# A minibinder on the β-sheet of a DUF3873 domain-containing protein

The surface that this 90-residue minibinder covers on its target, a DUF3873 domain-containing protein, is a β-sheet with hydrophobic side chains set among charged ones. All structures and changes in binding described here are computational predictions, not measurements.

Target sequence: MATKMNENGVSTCKTGEKYEKFQMTVGRKRRTFYHYDYRDTADNELFSCVKPTLEECRRQCNEWLKKKEDKK

Starting binder sequence: SEEEEEIEFDEEDLAILRAIKAAAARGGDPEEIFALIQEIIDRAPEGEQLDYFAKIMDELSPHLSRSTRRELIILFPAKNGLDVEFEDEN

Predicted structure:
Amino acid sequence: MATKMNENGVSTCKTGEKYEKFQMTVGRKRRTFYHYDYRDTADNELFSCVKPTLEECRRQCNEWLKKKEDKK
Amino acid sequence: SEEEEEIEFDEEDLAILRAIKAAAARGGDPEEIFALIQEIIDRAPEGEQLDYFAKIMDELSPHLSRSTRRELIILFPAKNGLDVEFEDEN
């Protein structure tokens, strides 16, 4: 459904994304991670991961979707 | 050094991960699951605890609800004396 965009403006079949960026600091080091979920509306399955960048989360989500499509 | 950049769980850590997955399957609460996660964290090399935690959370993601995963992300810094910040994202 295209009546509303995700707040992030994601247009690459990522409708259904939910993620939070979180940062943790120990000493002088700061580490960034994304807690990422994607719900595939075709079969209601959920992909989830925790990765250092949103691009990596999306790459892994796309691999998961491709694997499902290749199964058809 | 070929593989030193990548975290590899040893046999002990893998056994604990299996126990976590079993606890999740029987509906274990976040505190129960976190105690097992902390066992792996306590054995991690100094300075790598955050990377180990992130890898554990990634491994466990398909086994946990979103709310449980988020509670673990809050529990870990609280238990380990770290700061965590969440950014306003989608």

Binder helix 3 runs from target M24, V26 and R31 across F33 to V50 and S48. Helix 4 lies over target F22, H35, E20 and D37, and the binder's C-terminal strand pairs with the sheet's edge. Each mutant is made from, and compared with, the running best, initially the starting design. Substitutions always refer to the binder.

## Helices 3 and 4 against the sheet

Following R66->L and I73->V, the binder is predicted to bind much more weakly. In helix 4, R66 forms salt bridges with target E20 and D37, while I73 rests on target F22 and H35. Leucine removes the charge and valine shortens the hydrophobic contact, but the mutant cannot be placed reliably on the target, and the two effects cannot be separated.

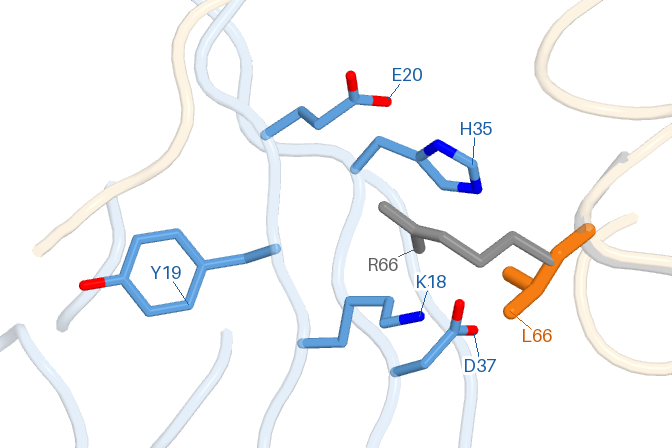
R66->L near target K18, E20, H35 and D37, with the mutant laid onto the earlier pose (old side chain gray, new orange, target residues blue). Here and below, any dashes link polar atoms that lie close in one sampled model; the discussion ignores those that don't recur across predictions.

For the L50->Y and D83->S mutant, we would expect weaker binding than the running best's. In helix 3, tyrosine keeps the leucine's contacts with target M24, V26 and R31 and adds K29, but binder P77 loses target M24. In the strand, serine preserves the backbone hydrogen bond to target T25. The ring may fit poorly, though either substitution could be responsible.

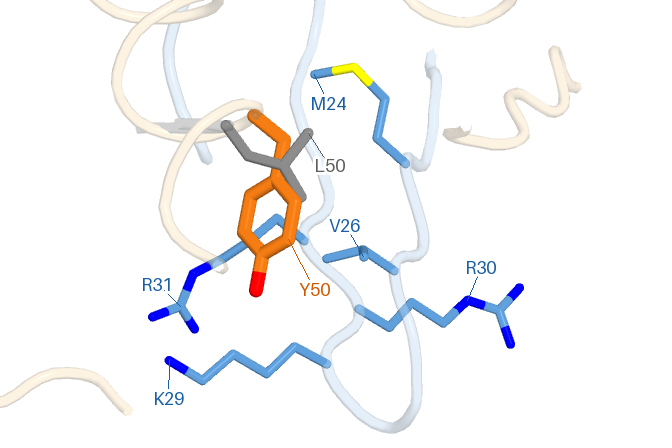
L50->Y beside target M24, V26, K29 and R31.

The computed effect of D51->S on binding is essentially nil. This helix 3 position trades a salt bridge with target R31 for a hydrogen bond to the same residue, suggesting that a neutral polar partner suffices. The starting design is retained.

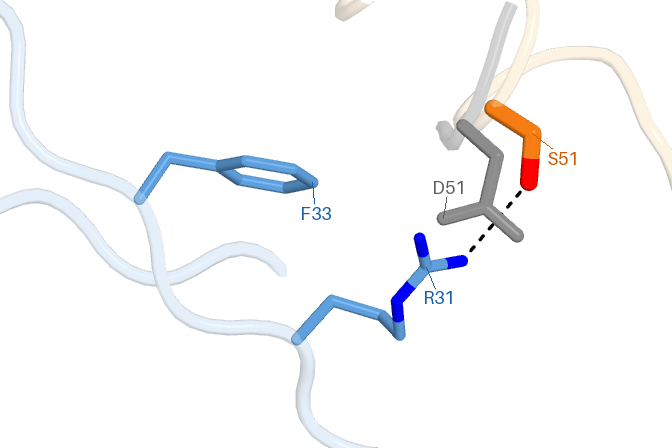
D51->S beside target R31 and F33.

With D58->S installed, the design is predicted to be an inferior binder. From helix 3, D58 hydrogen-bonds to the backbone of target V50, lies against V50 and K51, and pairs with the charge of K51. Serine only grazes these residues. The exchange tolerated at position 51 is costly here, probably because this carboxylate anchors both backbone and side chain.

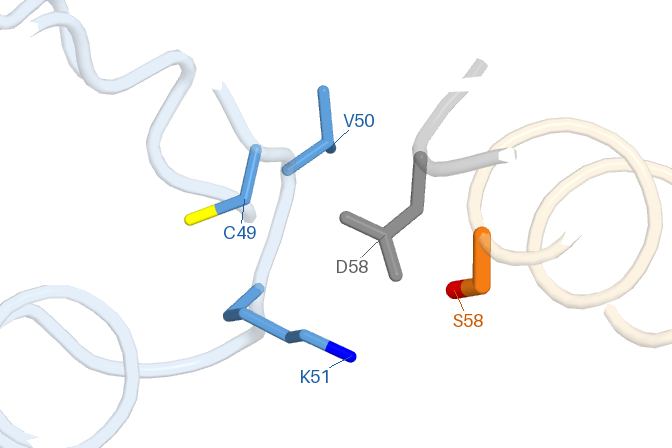
D58->S beside target C49, V50 and K51.

## Binder position 66 and the surrounding interface

Following R66->E and E89->G, predicted binding weakens. Glutamate gives up the salt bridges to target E20 and D37, engages V10, T12 and K18 instead, and places a like charge near D37. In the binder's tail, glycine all but loses the contact E89 makes with target E20. Charge reversal beside an acidic patch is a plausible cause, although it is not isolated.

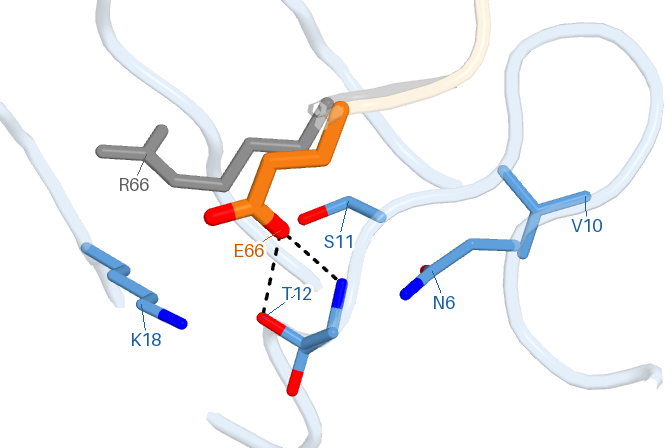
R66->E near target V10, T12 and K18, with the old binder laid onto the new pose.

For the R66->Q and I73->V mutant, we would also expect weaker binding. Neutral glutamine hydrogen-bonds to target T12 in place of the acidic pair. Valine keeps target F22 but not H35, which also loses its hydrogen bond from binder R69. A pose is still obtained, so I73->V does not invariably prevent docking.

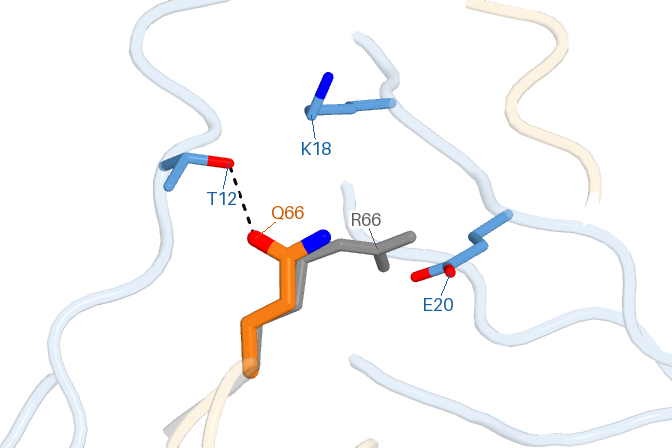
R66->Q near target T12, K18 and E20, with the old binder laid onto the new pose.

The modelled effect of S61->T with N90->Y is strongly unfavorable. S61, in helix 3, sits against target S48, and the terminal N90 hydrogen-bonds to the backbone of target E17 and Y19. Both replacements add bulk and might crowd their sites, but no dependable pose emerges to test that idea.

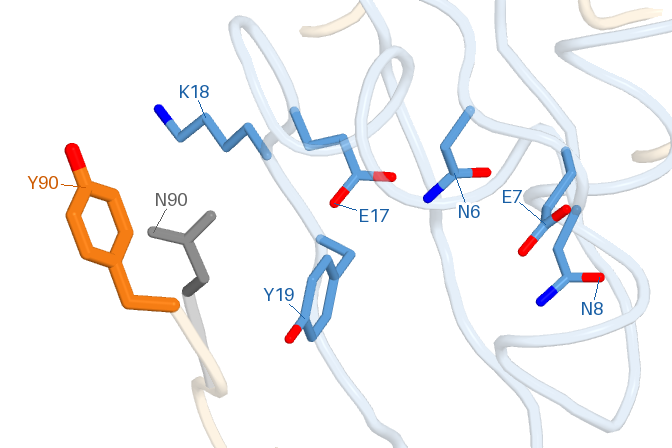
N90->Y near target E17, K18 and Y19.

With R66->N and L82->Y installed, the design is expected to be a poorer binder. Asparagine merely brushes target H35, D37 and several N-terminal residues, forming no salt bridge. In the loop before the binder's strand, tyrosine keeps the leucine's contact with target V26 and adds T25, while binder L50 loses V26. Either substitution may contribute.

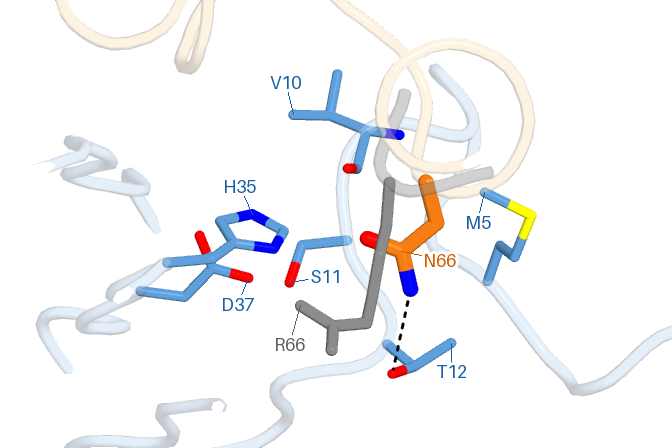
R66->N near target V10, S11, H35 and D37, with the old binder laid onto the new pose.

Following R66->K alone, the binder is predicted to bind far more weakly. Lysine retains the salt bridge to target D37 but loses that to E20, along with the packing on K18 and H35. Positive charge therefore seems insufficient: arginine's longer reach and broad guanidinium group probably let it span both acids. The contacts do not explain why lysine fares worse than some double mutants that remove the charge.

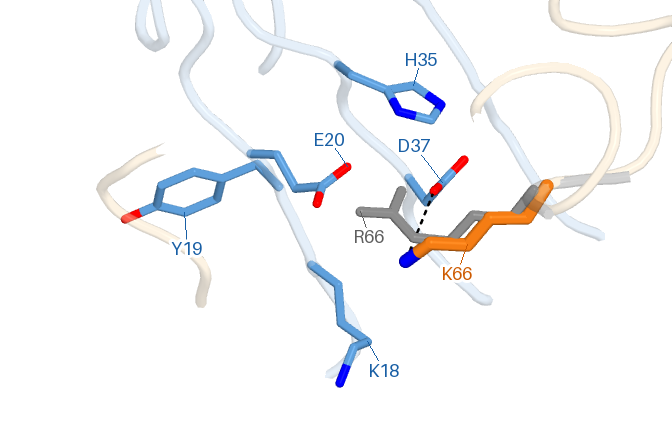
R66->K among target K18, E20, H35 and D37.

## The two ends of helix 3

For the P62->M and D83->E mutant, we would expect stronger binding than the running best's. Late in helix 3, proline has no persistent target contact, whereas methionine reaches target F47, S48 and W64. Glutamate keeps the strand's backbone hydrogen bond to target T25. A flexible nonpolar chain covering an aromatic patch is the likelier explanation, though it is not tested alone. Both substitutions are carried forward.

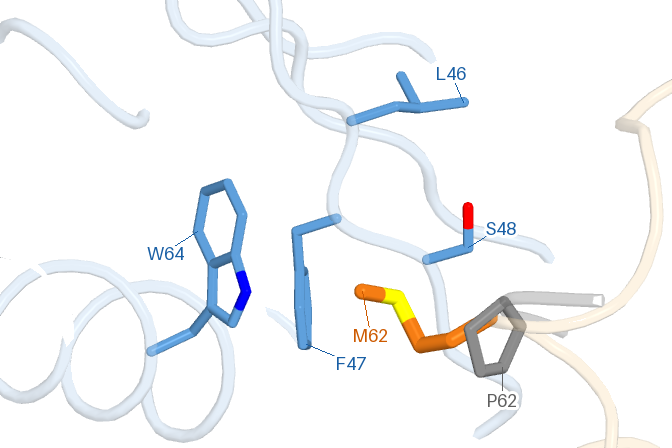
P62->M beside target F47, S48 and W64.

The computed effect of M62->R with R70->Q is markedly unfavorable. Of the methionine's partners, arginine keeps only target F47. In helix 4, glutamine reduces the salt bridge with target E20 to a hydrogen bond. Hydrophobic coverage and charge pairing decline together, and either could account for the result.

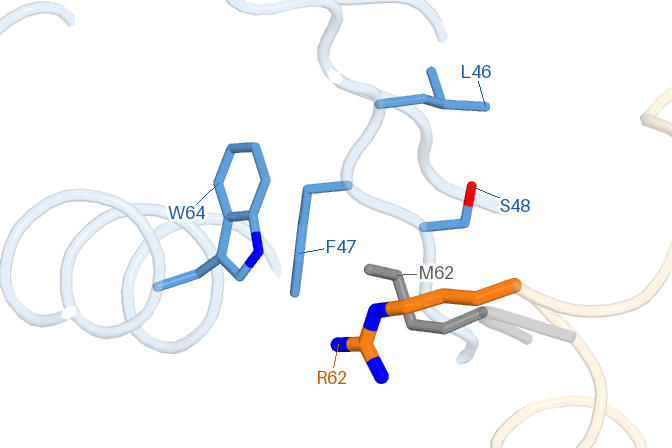
M62->R near target F47, S48 and W64.

With L50->I installed, the design is predicted to be a superior binder, and it becomes the running best. In this background both side chains touch target M24, V26, R31 and F33, so the contacts do not explain the gain. The branching of isoleucine may simply fit this largely nonpolar patch more closely.

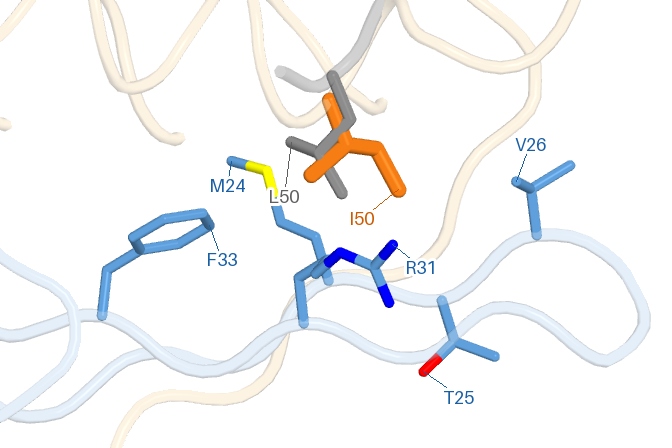
L50->I among target M24, V26, R31 and F33.

Following I50->W and V84->W, predicted binding falls sharply. I50 occupies the patch just described, and V84, in the binder's strand, lies on target F22 and M24. Two indole rings around target M24 may be more than the interface can accommodate, but the mutant's placement is too uncertain to show this.

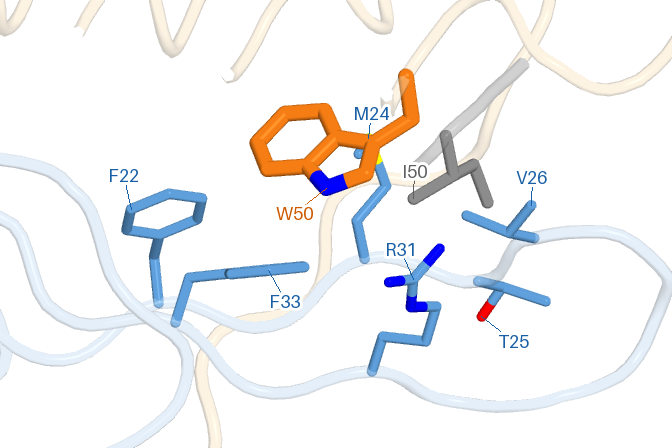
I50->W near target M24, V26, R31 and F33.

For the S61->M and I73->V mutant, we would expect much weaker binding. S61 now rests against target S48 and C49, and I73 against F22 and H35. No credible complex is obtained. As with threonine, a larger residue at position 61 may push helix 3 off the sheet, although the shortened side chain at 73 could contribute.

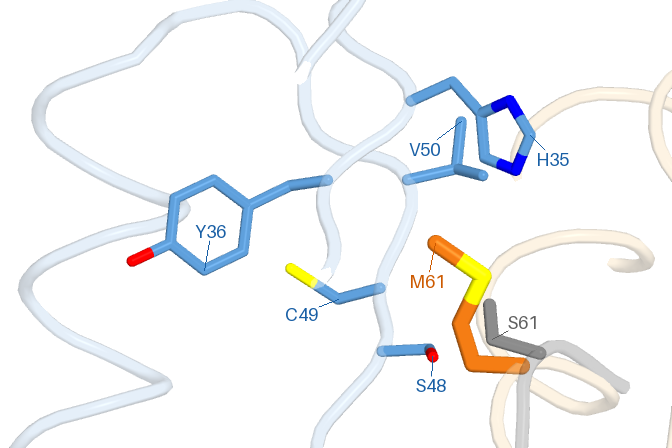
S61->M near target S48, C49 and V50, with the mutant laid onto the earlier pose.

## The binder's N-terminus and the sheet contacts

The modelled effect of E4->M with S61->A is favorable, and both are carried forward. In the N-terminal loop, E4 makes no lasting target contact, while methionine settles on target F33 and P52. Binder E3 also gains a salt bridge with target R31. Alanine keeps the serine's contacts with target S48 and C49, suggesting that the hydroxyl is dispensable. The added nonpolar contact may supply the gain, but neither substitution is isolated.

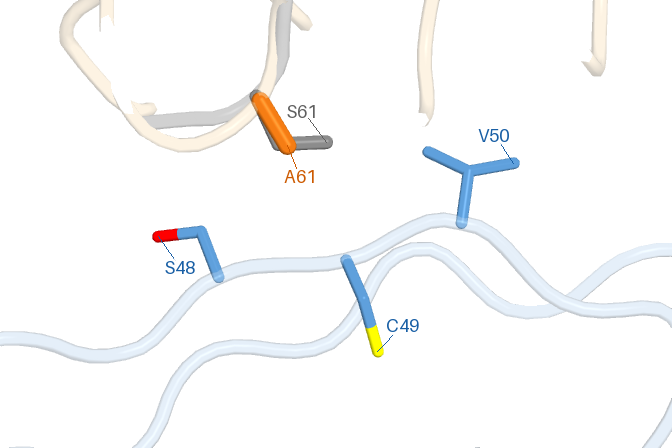
S61->A beside target S48, C49 and V50.

With E3->W and F86->K installed, the design is predicted to be an equivalent binder. Tryptophan exchanges the salt bridge with target R31 for packing on R31 and P52. In the strand, lysine keeps the phenylalanine's contacts with target E20 and F22 and adds a salt bridge to E20. However, binder M4 and I50 lose target F33, and binder F53 loses M24. Gains and losses may cancel, and neither substitution is kept.

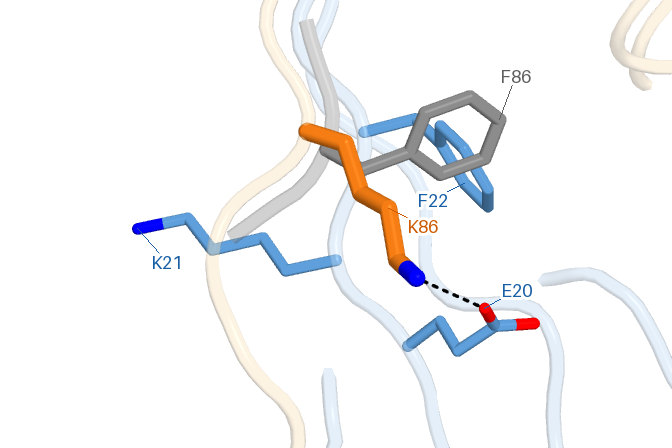
F86->K beside target E20, K21 and F22.

## The complete interface

The best design overall carries E4->M, L50->I, S61->A, P62->M and D83->E. Its interface is modelled with confidence, and it is predicted to bind far more strongly than the starting design.

Final binder sequence: SEEMEEIEFDEEDLAILRAIKAAAARGGDPEEIFALIQEIIDRAPEGEQIDYFAKIMDELAMHLSRSTRRELIILFPAKNGLEVEFEDEN

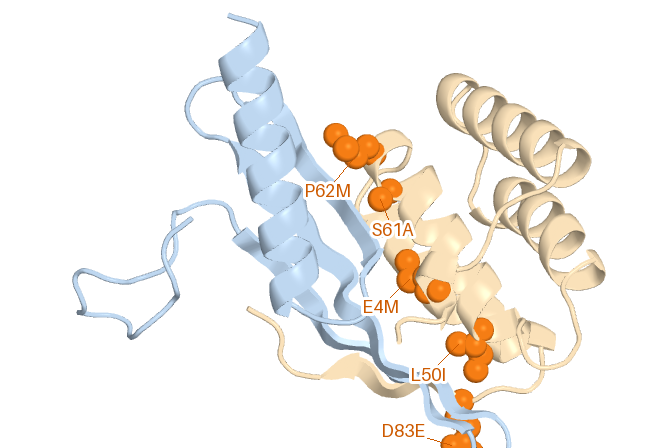
The whole final complex, with the target pale blue, the binder pale orange and side chains that differ from the start as orange spheres.

## What the target asks of a binder

The predictions favor arginine at binder position 66, spanning target E20 and D37 alongside binder R69 and R70, and aspartate at 58, holding target V50 and K51. These are the clearest polar requirements, whereas position 51 accepts serine. The binder's strand keeps its backbone pairing along target K21, Q23 and T25 in the best design.

Elsewhere, the predictions favor nonpolar side chains matched to the available space. Isoleucine is preferred to leucine at binder position 50, near target M24 and F33. With less certainty, because they come from paired substitutions, the predictions favor alanine at 61 against target S48 and C49, methionine at 62 on F47, and methionine at 4 on F33 and P52.

They argue against replacing binder R66, even with lysine, and against shortening D58 to serine. More tentatively, they disfavor large aromatics at 50 and 84, residues larger than serine at 61, valine at 73, and arginine at 62 combined with loss of the charge at 70.